A phenylalanine on a helix of the AP complex sigma subunit lay at the centre of the site, with other aromatic residues around it and the edge of a β-sheet alongside. This eukaryotic protein was the target for a 65-residue minibinder. Every structure and binding outcome described here was predicted by computation, and none was measured.

Target sequence: MNLLGKLIRFILIQNRAGKTRLAKWYMQFDDDEKQKLIEEVHAVVTVRDAKHTNFVEVTPAPILSAPQFRNFKIIYRRYAGLYFCICVDVNDNNLAYLEAIHNFVEVLNEYFHNVCELDLVFNFYKVYTVVDEMFLAGEIRETSQTKVLKQLLMLQSLE

Starting binder: MTVVANREEAEEIARRLEAQADDDDALRELAERLRRFLEENEGDDEFRQEFEFDIRGHRYTLIIR

This is the structural model for those sequences.
Amino acid sequence: MNLLGKLIRFILIQNRAGKTRLAKWYMQFDDDEKQKLIEEVHAVVTVRDAKHTNFVEVTPAPILSAPQFRNFKIIYRRYAGLYFCICVDVNDNNLAYLEAIHNFVEVLNEYFHNVCELDLVFNFYKVYTVVDEMFLAGEIRETSQTKVLKQLLMLQSLE
Amino acid sequence: MTVVANREEAEEIARRLEAQADDDDALRELAERLRRFLEENEGDDEFRQEFEFDIRGHRYTLIIR
């Protein structure tokens, strides 16, 4: 399998209880692996982020316990009680993915007028459109918030 | 793409799909399928119900627990 063109392993948004509000898998994982990753990410982000802040945290070393995931790191940002997590290779550029999370949250805020957890649940298919516009095929594709919003609004009006 | 919701949240999803469906037959059909799924799977401890569907060429899984 050629993995050189896939920088993002997965994107995961969880509430504080660990309930998945969005999961996008860019690598093939079986169901047991997906469940392990979901549980490991929740454990890592909740332990490292004990306070309600907009702090952006990077796990600079592999902290996932399973051997098959040792080259993974989690870049995350907490917003409104949600953990916005991107899993990449430990050698990838942290700043680029931190900025990507910021841009993703800002697009959601503009579209939903201060996004909350239930917006992600009740409009998940629109959120998926934003994910695809910004992170196509496991790469940061579009960084302009204005372009992503225009595309989302255009698709909505043409329907 | 995967979303986890409880039953109350899934019922609200169905209501919102119905409200948006005035001009969109695909959304109306989706809302009817989801409502039927929720009715057919009513019961205690339904933490592993999965509802799969497609919108605009993308596959979604709604997990109800």

In the starting model, the binder's first strand paired with the target's sheet, its first helix lay across the target's Phe122, and side chains from its strands gathered around the target's Phe124. Each candidate was made from, and compared with, the best design so far, called the template.

The first candidate carried R16Y in the binder's first helix and was predicted to diminish binding. Arg16 had rested against the target's Phe122. With tyrosine there, the complex could not be placed reliably, which left the cause unclear.

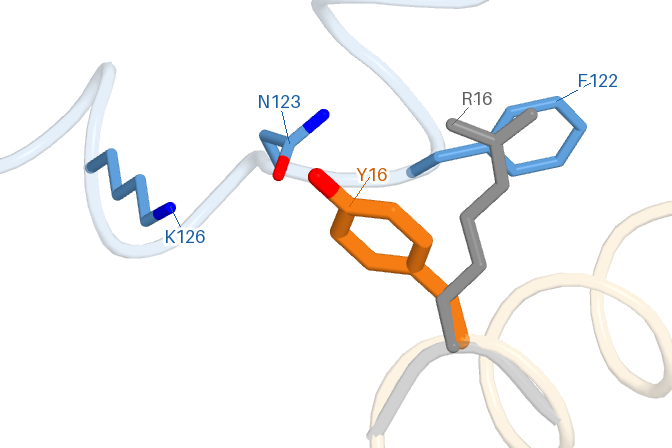
R16Y laid onto the template's pose near target Phe122, Asn123 and Lys126, with the old side chain gray, the new one orange and target residues blue. Each close-up shows one of several predicted models, with close polar atoms joined by dashes; only those that persist from model to model count as bonds in the text.

V4F, in the binder's first strand, had a positive predicted effect. Val4 had touched the target's Lys19 and Thr20, whereas Phe4 lay against Thr20, Arg21 and Ala23, and the backbone pairing shifted from Thr20 to Arg21. The binder's Val3 also gained contact with the target's Leu22. The broad ring probably covered the sheet better, and this candidate became the template.

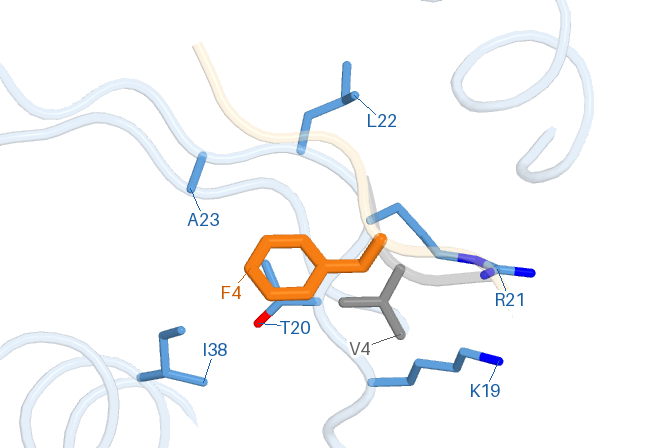
V4F beside target Thr20, Arg21, Ala23 and Ile38.

L27M, in the binder's second helix, was predicted to boost binding and was carried forward. Neither leucine nor methionine made lasting contact with the target at this stage, so the interface offered no explanation.

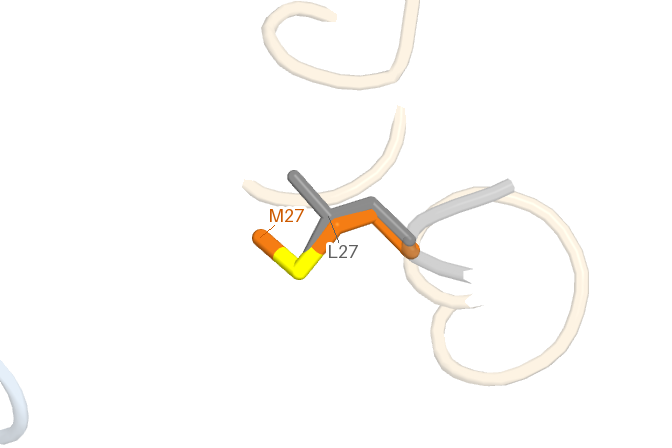
L27M, with no target residue near enough to be drawn.

For V3Q, in the first strand, the predicted effect was strongly negative. The binder's Val3 had nestled among the target's Leu22, Val121 and Phe124, and the glutamine variant gave no dependable binding mode. A longer, polar side chain was probably ill suited to this hydrophobic recess.

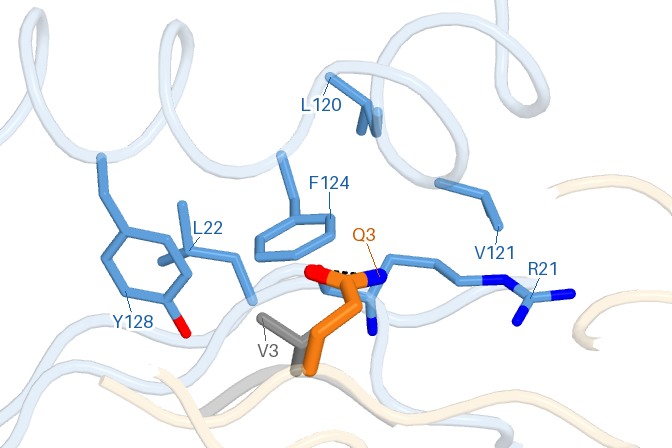
V3Q among target Leu22, Val121 and Phe124.

Combining F4Y, A5G and E12F was predicted to diminish binding sharply. In the template, Phe4 covered the target's sheet, Ala5 grazed its Arg21 and Val121, and Glu12 in the first helix leaned on its Phe122. The candidate's placement was uncertain, and the loss could not be assigned to the added hydroxyl, the flexible glycine or the new ring.

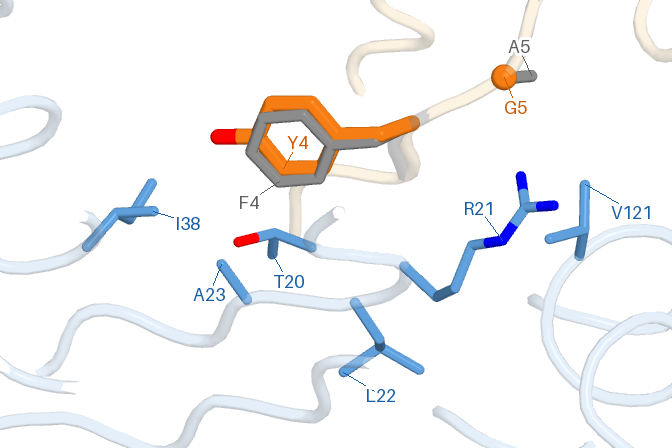
F4Y and A5G near target Thr20, Arg21, Ala23 and Val121.

F53I, R56H and L62R together had a large negative predicted effect. Phe53, in the binder's second strand, had touched the target's Phe124, while Arg56 in the following loop only brushed Glu159, and Leu62 in the third strand had no regular target partner. No reliable complex emerged, and the individual contributions remained unresolved.

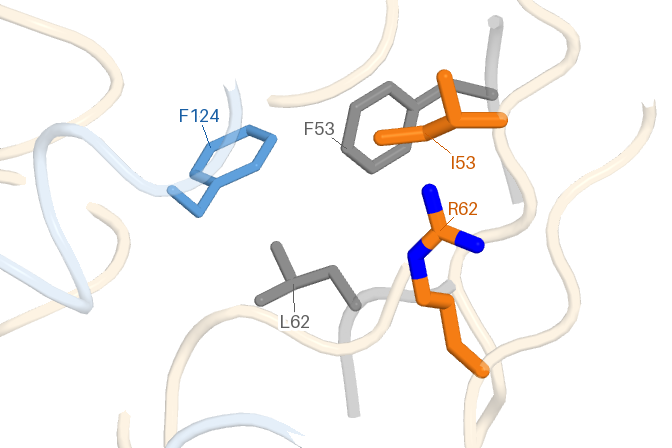
F53I and L62R laid onto the template's pose, with target Phe124.

F4L was predicted to diminish binding greatly. The ring that had lain over the target's Thr20, Arg21 and Ala23 was gone, and the binder's position became uncertain. Since valine had also been inferior here, a flat aromatic face seemed to matter more than hydrophobicity alone.

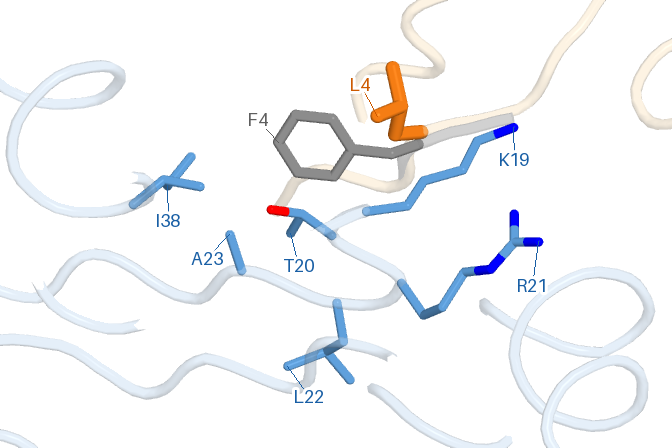
F4L beside target Thr20, Arg21 and Ala23.

The predicted effect of I13T, in the first helix, was strongly negative. The binder's Ile13 had sat against the target's Phe122 and Phe124, and the variant yielded no trustworthy arrangement. Threonine is also β-branched, but it is smaller and polar, and probably covered these rings poorly.

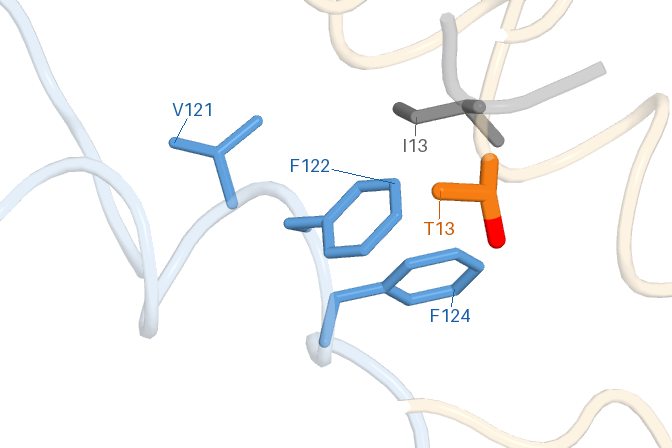
I13T facing target Val121, Phe122 and Phe124.

With V3Y, predicted binding was much diminished. The close fit of the binder's Val3 against the target's Leu22, Val121 and Phe124 gave way to an unreliable model. Tyrosine was probably too large for the space.

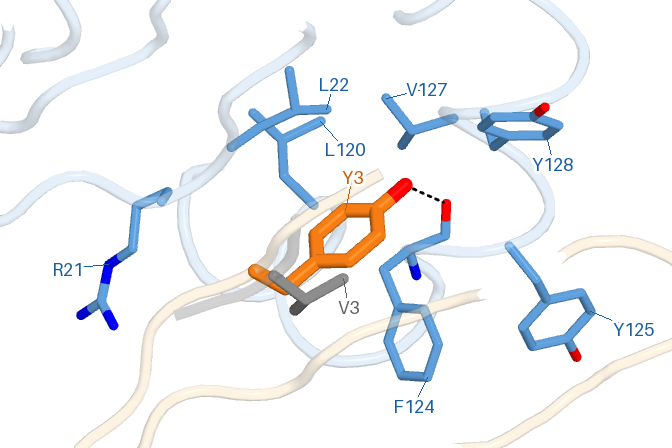
V3Y near target Leu22, Phe124 and Tyr128.

V3W had a large negative predicted effect. Tryptophan kept the contact with the target's Phe124 but lost Leu22 and Val121, and the neighbouring binder residue Thr2 lost both its packing against Ala23 and its backbone hydrogen bond to Tyr128. The bulky ring appeared to disturb the seating of the strand, consistent with a recess sized for valine.

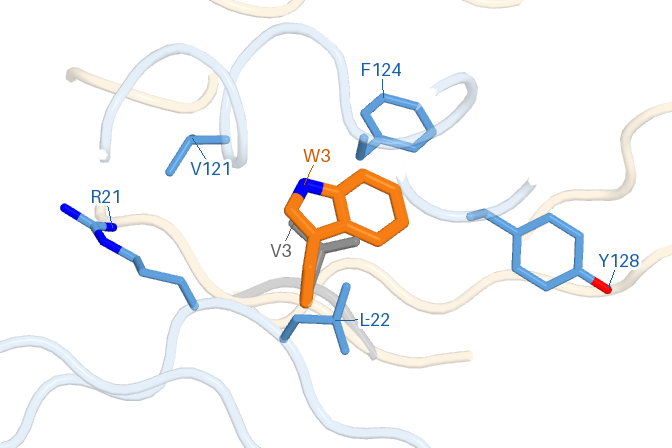
V3W near target Leu22, Val121, Phe124 and Tyr128.

Y60V, in the binder's third strand, was predicted to diminish binding substantially. Tyr60 had spanned the target's Phe124, Tyr125 and Tyr128, whereas valine reached only Phe124. The binder's His58 picked up Tyr128, but Thr2 and Val3 lost contacts. A short side chain apparently could not bridge this aromatic patch.

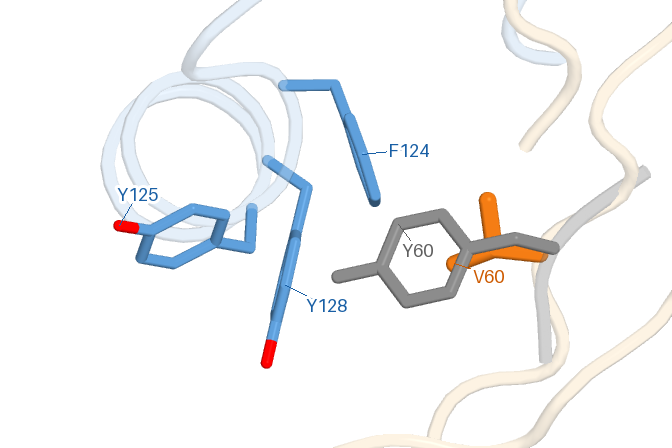
Y60V opposite target Phe124, Tyr125 and Tyr128.

For V3I, I13G and F53I in combination, the predicted effect was strongly negative. All three original binder residues had touched the target's Phe124, and the candidate had no well-defined placement. Glycine removes a side chain and tends to destabilize helices, making I13G a plausible cause, although it was not tested alone.

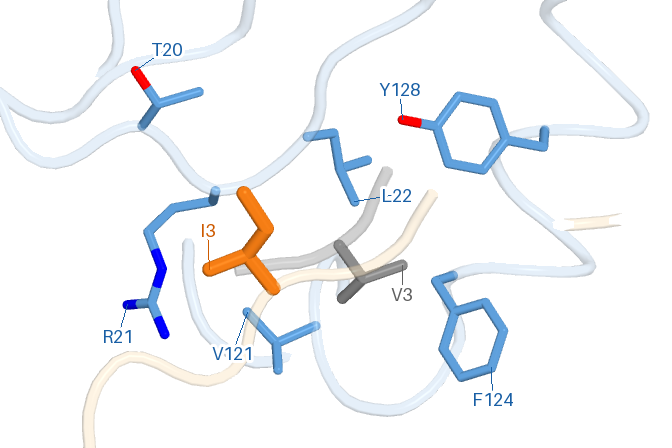
V3I laid onto the template's pose near target Leu22, Val121 and Phe124.

E9D, in the first helix, was predicted to diminish binding markedly. Like the binder's Glu9, aspartate formed a salt bridge with the target's Arg21 and touched Phe122, although Thr2 no longer packed against Ala23. These contacts did not account for so large a loss; the shorter side chain may have strained the geometry.

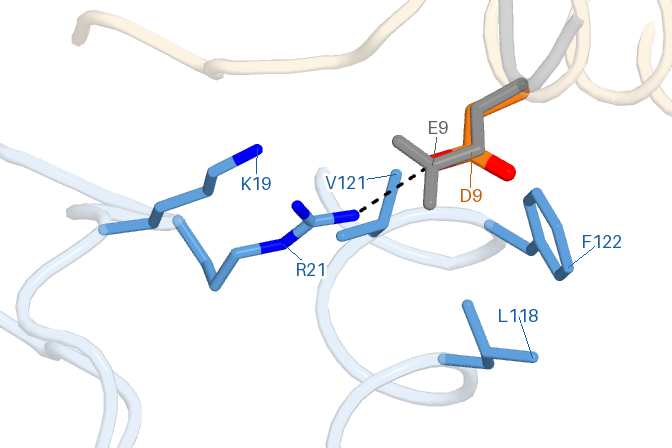
E9D near target Arg21, Leu118 and Phe122.

F53I on its own had a positive predicted effect and entered the template. Isoleucine kept the contact with the target's Phe124, while the binder's Thr2 lost its packing against Ala23, so the contacts did not explain the gain. A β-branched residue may simply have suited the strand. The result suggested that the earlier combinations containing F53I had suffered from their other replacements.

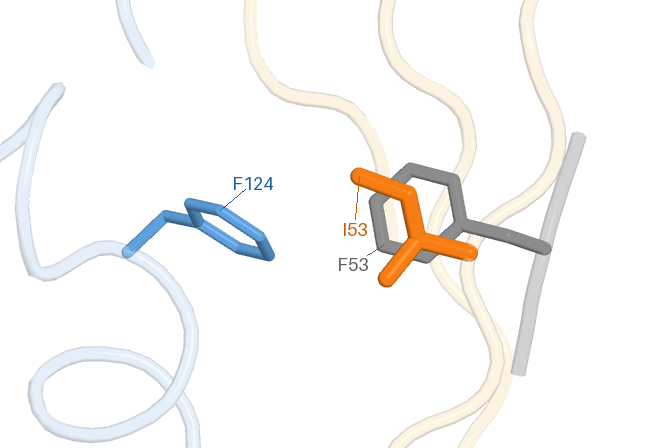
F53I beside target Phe124.

R16Y, D22G and L30A together were predicted to boost binding, and all were retained. Tyr16 kept the contact with the target's Phe122 and added Asn123. Gly22, in a loop, came just within reach of the target's Glu159, while position 30 in the second helix stayed clear of the target. The binder's Leu17 and Gln20 now packed against Tyr125, and Gln20 hydrogen-bonded to Asn123, though Ile53 lost Phe124. Because R16Y alone had been unfavorable in an earlier template, the gain could not be credited to tyrosine by itself.

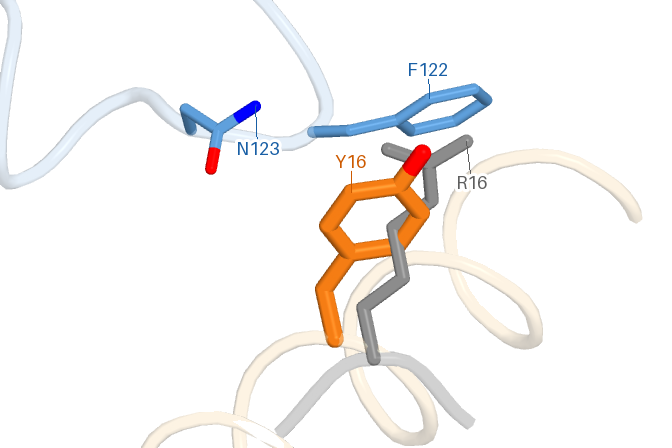
R16Y beside target Phe122 and Asn123.

The predicted effect of E9S was strongly negative. The binder's Glu9 had paired with the target's Arg21 while lying against Leu118 and Phe122, and with serine no convincing complex formed. Taken with E9D, this suggested that the position needed glutamate's reach, probably along with its charge.

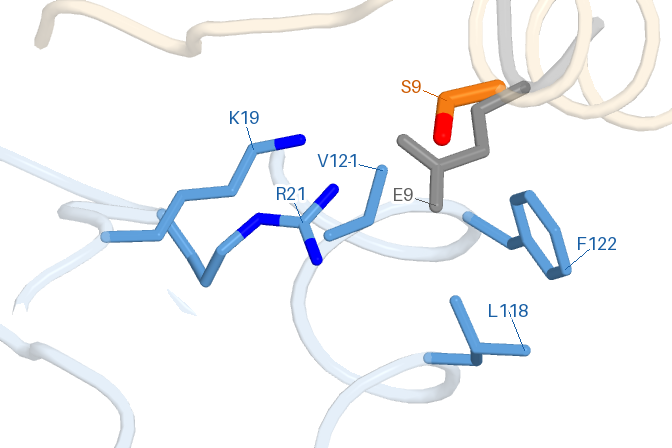
E9S laid onto the template's pose near target Arg21, Leu118 and Phe122.

R56H, in the loop after the second strand, was predicted to diminish binding. In this template, the binder's Arg56 lay against the target's Leu155 and formed a salt bridge with Glu159. Histidine, shorter and mostly uncharged, only skimmed Glu159, and nearby contacts rearranged. The lost charge pairing and reach were the likely cause.

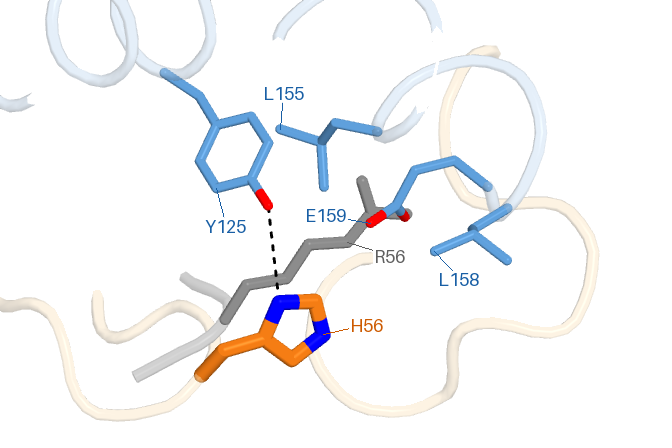
R56H near target Leu155, Leu158 and Glu159.

The best design therefore carried V4F, R16Y, D22G, L27M, L30A and F53I. Its predicted binding was far better than that of the starting binder, and its interface was modelled with confidence. In this model, the binder's Met27 reached the target's Tyr125, and Phe4 touched Ile38.

Final binder: MTVFANREEAEEIARYLEAQAGDDDAMREAAERLRRFLEENEGDDEFRQEFEIDIRGHRYTLIIR

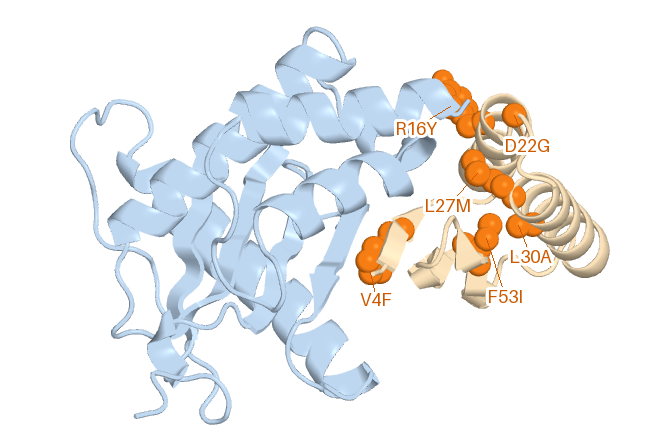
The final complex, with the target pale blue, the binder pale orange and side chains that differ from the start as orange spheres.

Overall, the predictions favored a binder strand paired with the target's Arg21 and Ala23, carrying a compact valine at position 3 and a phenylalanine at position 4. They favored hydrophobic cover for the target's aromatic patch, with the binder's Ile13 against Phe122 and Phe124, and its Tyr60 across Phe124, Tyr125 and Tyr128. Long charged side chains suited the margins, where the binder's Glu9 met Arg21 and its Arg56 met Glu159. Isoleucine was preferred to phenylalanine at position 53 and methionine to leucine at 27, while tyrosine at 16 was supported only alongside other replacements. The models argued against polar or bulky residues at position 3, aliphatic residues at 4, and shorter side chains at 9, 13, 56 and 60.